User: The target is a WXG100 family type VII secretion target from Actinocrinis sp.

Target sequence: MTDYSKMDHQELYDYVQSGDPNAMNHTSQAWATHAAAIQDATHGLQTNLTAIQSQWRGAAADAYFQQSQDVAQKMQTHADDANATSTAVGNTASALSWARGNMPQPPSWLEQETAKIDSNFATSAIGFVLGGPGVNVASELAKRDVSEKHQQAISTMTQLASAYTAAQQQLPS

Starting 66-residue minibinder: MAKIFEELRKAYEEAVKKLNNELSESSDTIKRQLFKDFILVEAVFEYTEKLDEETLKRFRKLFGLA

Backbone model:
Amino acid sequence: MTDYSKMDHQELYDYVQSGDPNAMNHTSQAWATHAAAIQDATHGLQTNLTAIQSQWRGAAADAYFQQSQDVAQKMQTHADDANATSTAVGNTASALSWARGNMPQPPSWLEQETAKIDSNFATSAIGFVLGGPGVNVASELAKRDVSEKHQQAISTMTQLASAYTAAQQQLPS
Amino acid sequence: MAKIFEELRKAYEEAVKKLNNELSESSDTIKRQLFKDFILVEAVFEYTEKLDEETLKRFRKLFGLA
């Protein structure tokens, strides 16, 4: 598992914003449609087997019927797996959509530079003359905001990665 | 999934081979029906592979894992 605490805020933001939850929902819907198509194909195969059994007998027919019935049973499992895949992809799409809304924008260059103002300078007589009494307050608020948003970005990405891992565990092998 | 299709393919090919040795009207009808079954199953598995590849691309792009 990637250690997201070692990534800067811009990297985390870019990863999340590069994702496309609408495309993932489209893939989820394609899996659901495919699951229905598999079920229809399974039903059609079973109907066709019944119809052929009235018209065709012999060792070759018996071998085909046995194999085709086995295939139909496995196709039903395949349809269930496709539905499970649809759900897993849809859950990941929802998690990505949440993460894109919960990922804070990286701080502006100005805020980052304000956060870097040394506390010793900000409380010094020279700092007071150049920036007035608010320089220390502005620097401390910027440090807090930059840190809190970076922690939120890390937490957001960690939660998205957890949702992805959960979805992978639900996917059929 | 490829194994399921391969098993049906073998049974289909053997059935068609034996039906070709029989000269009757019902043999052609049966062969057409077997072919419909085979194509339907083949399409299901081919599309599954396509969807698997698209799904993996979506996940790899999102998480950028090498």

Where is the site?

Expert: The binder's two helices lie along a mostly helical target surface that includes W31, H34, W56, Y64, H78 and Y164. All structures and binding effects here are computed estimates that await experimental confirmation.

User: Is K18R/T48N bad news for binding?

Expert: Yes, predicted binding is far worse. In the starting binder, K18 in helix 1 touches target A60, while T48 in helix 2 packs against target W31 and hydrogen-bonds to H34 and H78. Asparagine may fit that spot poorly, but the variant has no reliable pose to confirm this.

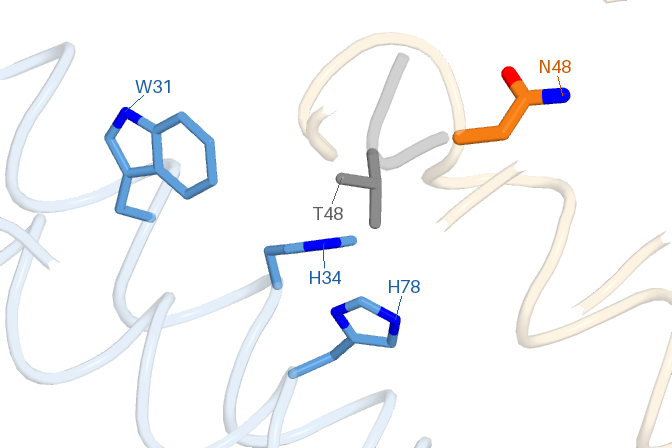
T48N with target W31, H34 and H78; old side chains are gray, new ones orange and target residues blue. Dashes in these pictures mark polar contacts in a single prediction; the text counts only contacts that most of the models share.

User: Determine whether binding rises after E7A/L34V/T55S.

Expert: No, it is predicted to fall sharply, with no dependable pose. Alanine cannot keep E7's salt bridge to target K74. In helix 2, valine shortens L34's reach toward target W56 and Y64, and serine trims T55, which hydrogen-bonds to target W31. Any of these could matter.

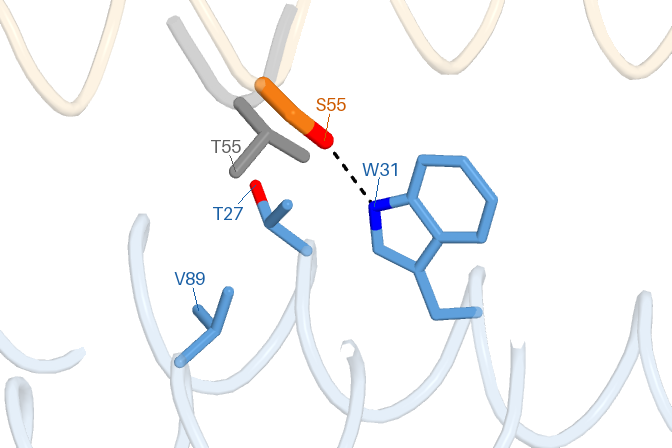
T55S with target T27, W31 and V89.

User: Pick the word for A15F/R58E: stronger or weaker?

Expert: Weaker, as modelled. In helix 1, A15 fits against target W56 and Y64; the bulkier phenylalanine meets A63, Y64 and Q67 instead. In helix 2, R58 rests on target A23 and M24, which the shorter glutamate only grazes.

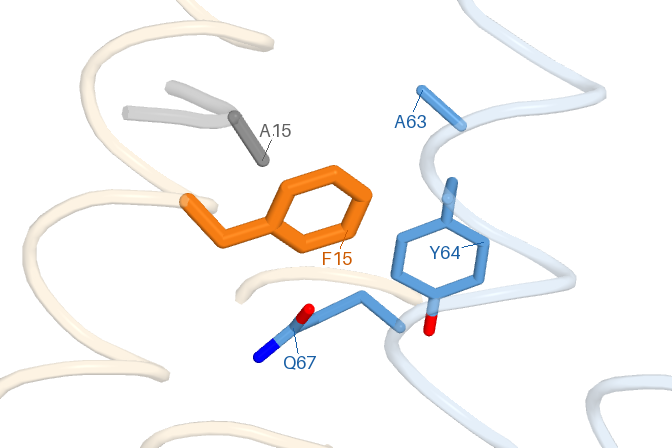
A15F with target A63, Y64 and Q67, the old binder overlaid on the new pose.

User: Is Q33D/V41Q bad news?

Expert: Yes, predicted binding is much worse, and the placement is uncertain. In helix 2, Q33 lies against target N48 and I52, and V41 against M75. Putting a charge and an amide beside those hydrophobic side chains is plausibly costly.

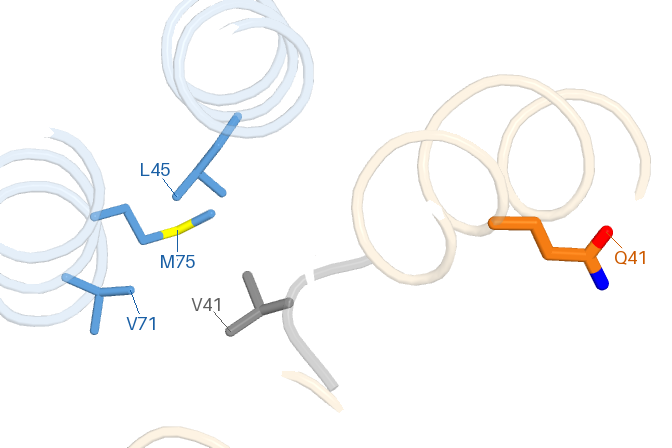
V41Q with target L45, V71 and M75, overlaid on the earlier pose.

User: Does binding rise after Q33S/T55R?

Expert: No, the computed binding drops steeply and no trustworthy pose emerges. Serine may be too short to reach target I52, while arginine may crowd target W31, threonine's hydrogen-bond partner.

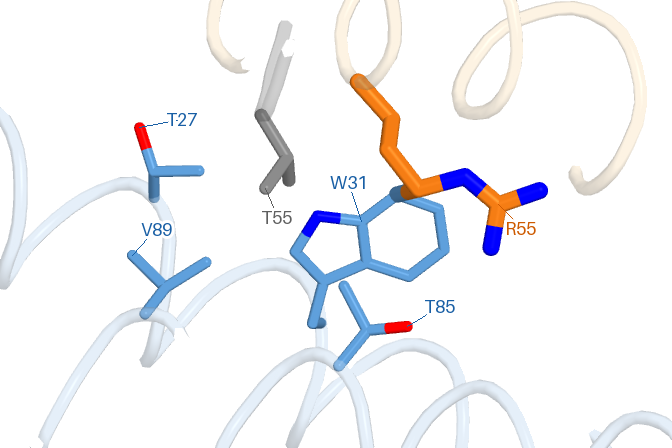
T55R with target T27, W31, T85 and V89.

User: Stronger or weaker for E7N/L51H/F63L?

Expert: Far weaker in the prediction, without a settled pose. The binder gives up E7's salt-bridging charge, L51's nonpolar side chain against target A30, W31 and H34, and F63's ring against target Y164, at the end of helix 2. Their separate costs are unknown.

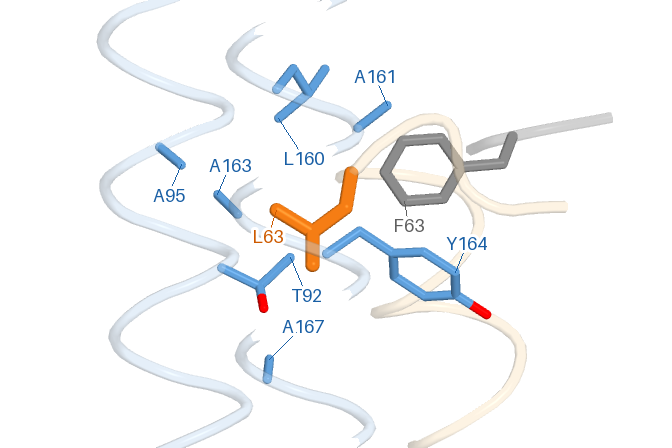
F63L with target residues including L160 and Y164, overlaid on the earlier pose.

User: Is L23V/D52G bad news?

Expert: No, the prediction is good news, and this becomes the running best. Position 23 in helix 1 has no lasting target contact either way. In helix 2, D52 presses on target W31, which glycine hardly reaches, and binder R58 gains a hydrogen bond to target T27. Removing a carboxylate from beside the ring may help, though neither mutation is tested alone.

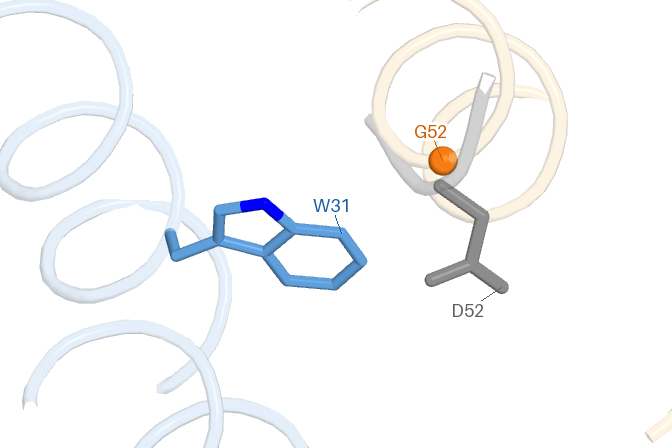
D52G with target W31.

User: With those carried forward, does binding rise after F59Q/F63Q?

Expert: No, it is expected to fall heavily. Binder F59, late in helix 2, fills a hydrophobic patch of target M24, T92, Y164, A167 and L171, and F63 covers L160 and Y164. The glutamines only skim the target, suggesting that this patch needs nonpolar cover.

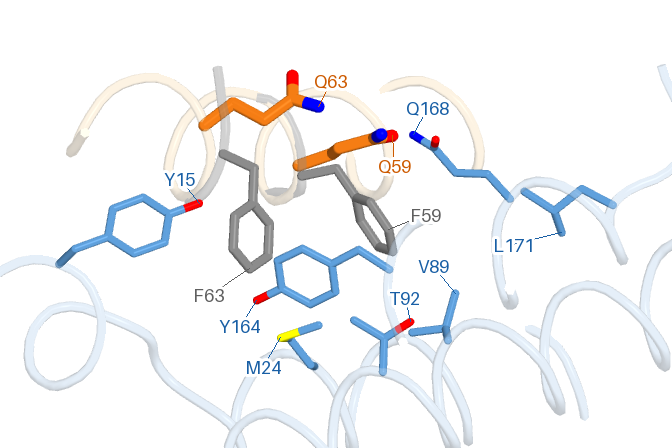
F59Q/F63Q with target residues including M24, Y164 and Q168.

User: Is T48Q/L56F/F63N stronger or weaker?

Expert: Weaker, by the prediction. Binder Q48 keeps the hydrogen bond to target H34 but loses H78. F56, also in helix 2, gives up leucine's contact with target L171, and N63 keeps Y164 but loses L160. Compact threonine seems better suited to bridging the histidines, though the losses may be shared.

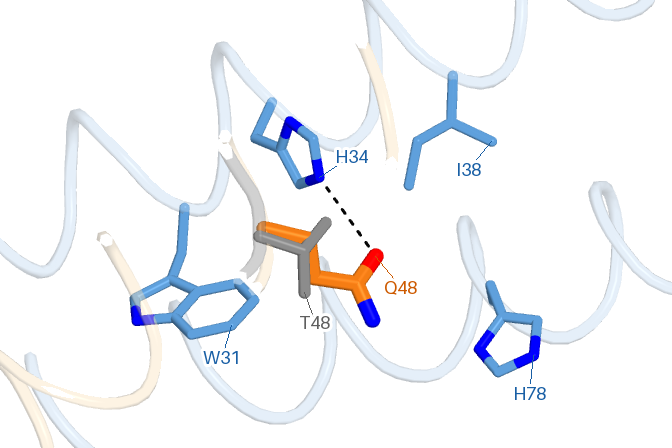
T48Q with target W31, H34, I38 and H78.

User: Is A11L/L19F bad news?

Expert: Yes, modelled binding suffers greatly. In helix 1, A11 sits against target Q67, whereas leucine only brushes V71. F19 retains leucine's contact with target W56, but binder L8 loses target V71. The extra bulk may keep the helix from seating.

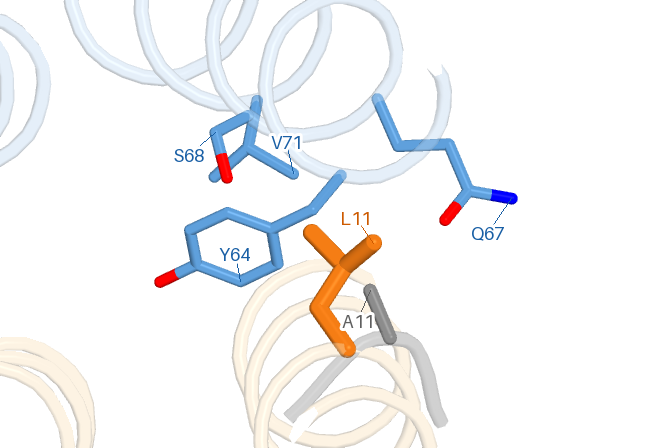
A11L with target Y64, Q67, S68 and V71.

User: Determine whether binding rises after L34P/L56M.

Expert: No, predicted binding collapses, leaving no credible pose. Proline probably disrupts helix 2 where L34 meets target W56 and Y64. The effect of methionine on the contact with target L171 cannot be separated out.

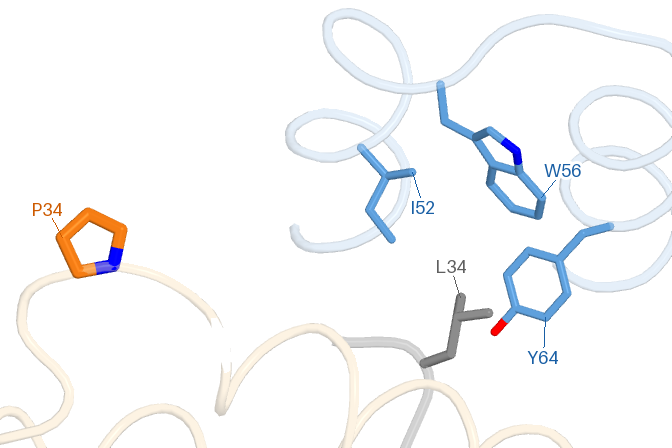
L34P with target I52, W56 and Y64, overlaid on the earlier pose.

User: Pick the word for L40E/L65G: stronger or weaker?

Expert: Neither; the predictions are about equal, so the running best stands. Position 40 in helix 2 lets go of target A41, and position 65 in the tail releases Y164 and Q168. These contacts may be peripheral, or offset by a new backbone hydrogen bond from binder L62 to target Y15.

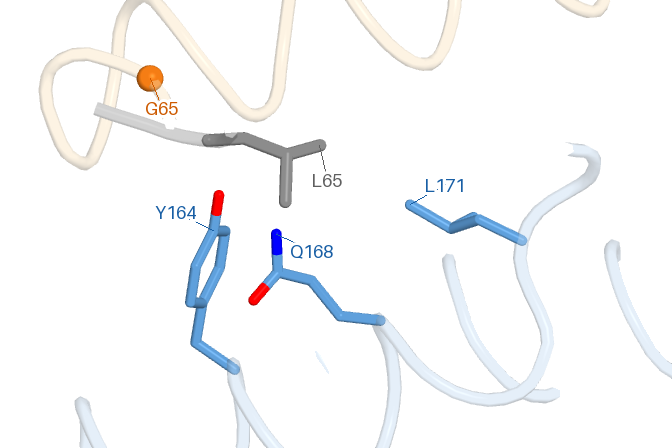
L65G with target Y164, Q168 and L171.

User: Is L51Q/R58K bad news?

Expert: Yes, very bad in the prediction, with no convincing pose. Glutamine puts a polar group where L51 covers target A30 and W31. Lysine keeps R58's charge but may not reproduce its hydrogen bond to target T27.

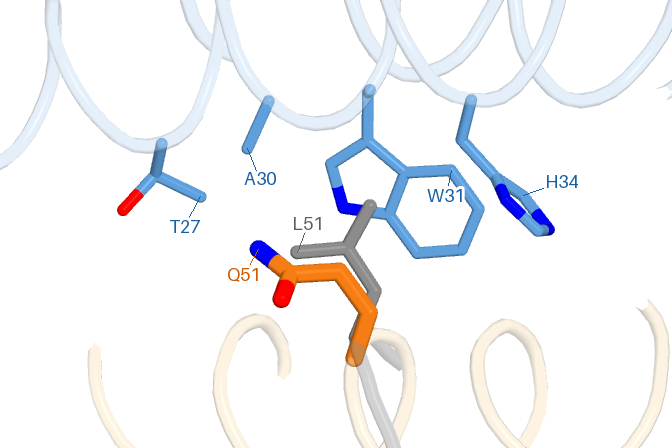
L51Q with target T27, A30, W31 and H34.

User: Does binding rise after L8M/V44L/L65R?

Expert: No, computed binding stays flat, and the mutations are dropped. M8 in helix 1 adds target L45 to V71. L44 in helix 2 packs against target H34, A37 and I38, but lacks V44's backbone hydrogen bond to H34. R65 leaves target Y164 and Q168. Gains and losses may cancel.

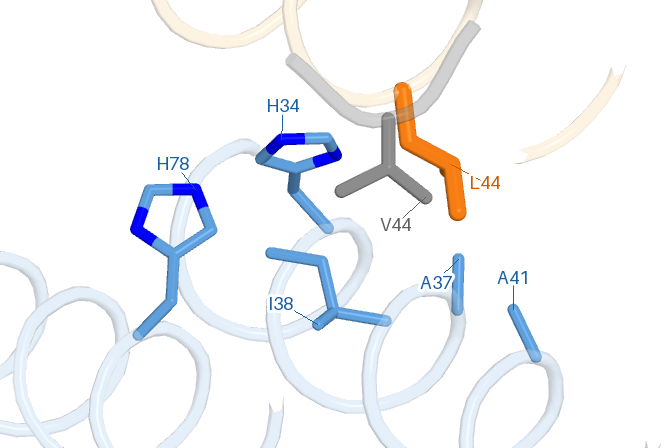
V44L with target H34, A37, I38, A41 and H78.

User: Stronger or weaker for L51P/F59I?

Expert: Much weaker, as computed, and no pose is reliable. Proline likely distorts helix 2 beside target W31, which could mask whatever isoleucine does in F59's hydrophobic patch.

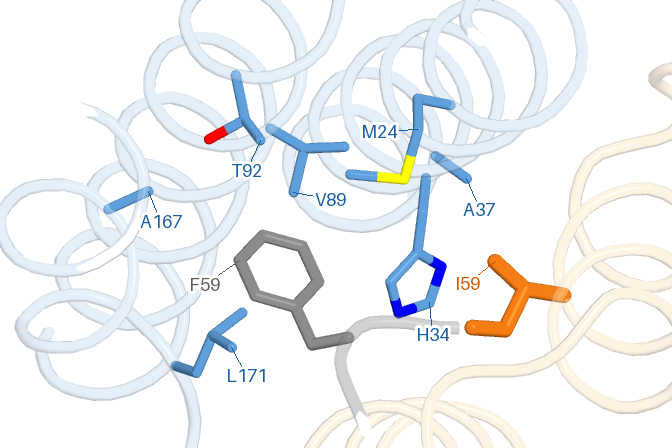
F59I with target residues including M24, T92 and L171, overlaid on the earlier pose.

User: Is Y47V/F59L bad news?

Expert: No, predicted binding improves, making this the running best. V47 in helix 2 still touches target H34. L59 keeps target M24, Y164 and A167, trading T92 and L171 for Q168, and binder T48 now reaches target P172. Neither position seems to need a ring, and smaller side chains may let the helix settle better.

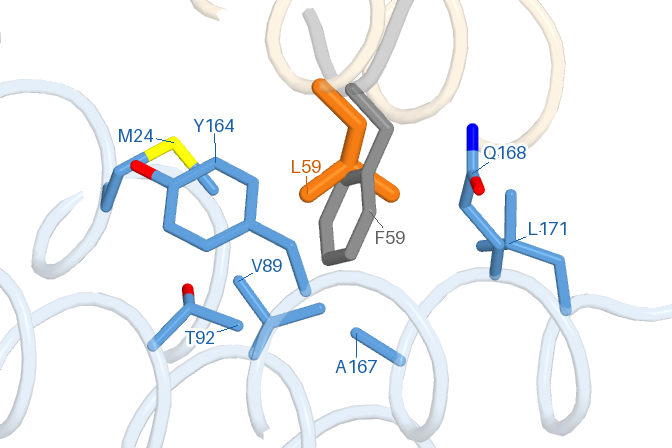
F59L with target residues including M24, Y164, A167 and Q168.

User: Building on that, does binding rise after K36Q/F63I/L65N?

Expert: No, it is predicted to stay level, so the running best remains. Position 36 in helix 2 only grazes target N48 either way, and N65 loses a faint touch on Q168. I63 keeps target Y164 while releasing M157 and L160, suggesting that a smaller hydrophobic residue can suffice here.

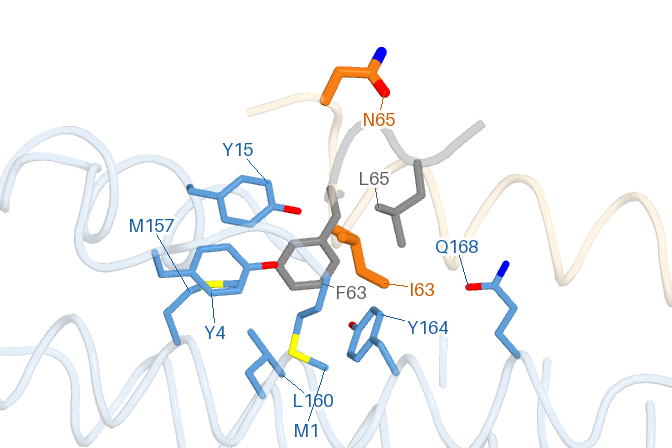
F63I/L65N with target residues including M157, L160, Y164 and Q168.

User: Is E22A/Q33L/L62M stronger or weaker?

Expert: Stronger, as predicted, and it becomes the running best. A22 in helix 1 nestles against target W56, which glutamate scarcely touched. L33 adds target N48 to I52, and M62, late in helix 2, keeps target Y164 while exchanging L96 for G19. Binder M1 gains target W31, D81 and A82, although E7's salt bridge goes. Better nonpolar fit may explain the gain, but no single mutation can be credited.

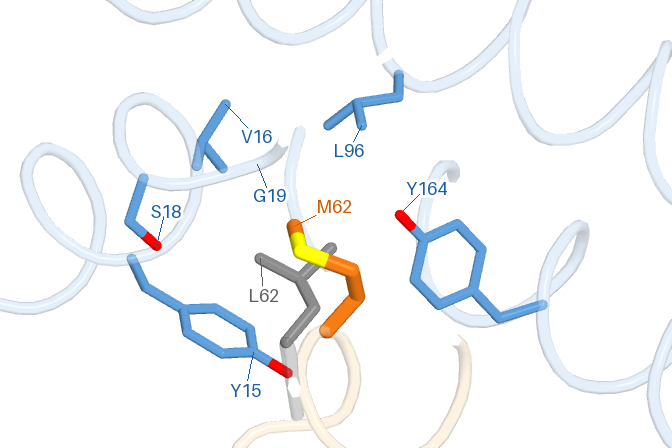
L62M with target residues including G19, L96 and Y164.

User: Which design is best overall?

Expert: That variant, carrying E22A/L23V/Q33L/Y47V/D52G/F59L/L62M. It has a confidently modelled interface and far better predicted binding than the start.

Final sequence: MAKIFEELRKAYEEAVKKLNNAVSESSDTIKRLLFKDFILVEAVFEVTEKLGEETLKRLRKMFGLA

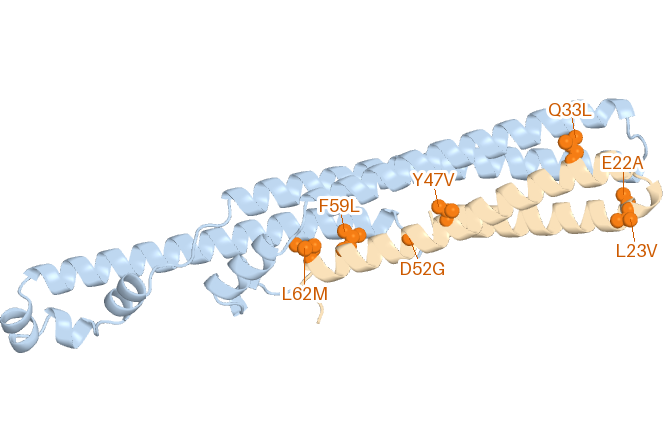
The final complex, with the target pale blue, the binder pale orange and the changed side chains as orange spheres.

User: What does this target want from a binder?

Expert: The predictions favor an intact helix 2 with a largely nonpolar face, although mutations tested in groups leave individual roles tentative. That means leucines at binder 33 and 34 against target I52 and Y64, leucine at 51 against W31, and hydrophobic side chains at 59, 62 and 63 around Y164.

They also favor a few well-placed polar groups: binder T48 for target H34 and H78, T55 for W31, and R58 for T27. Small side chains suit binder 11, 15, 22 and 52, while 36, 40 and 65 appear tolerant.

The changes to avoid, on these predictions, are prolines in helix 2, polar replacements at 41, 51 and 59, and extra bulk where helix 1 meets target Y64 and Q67.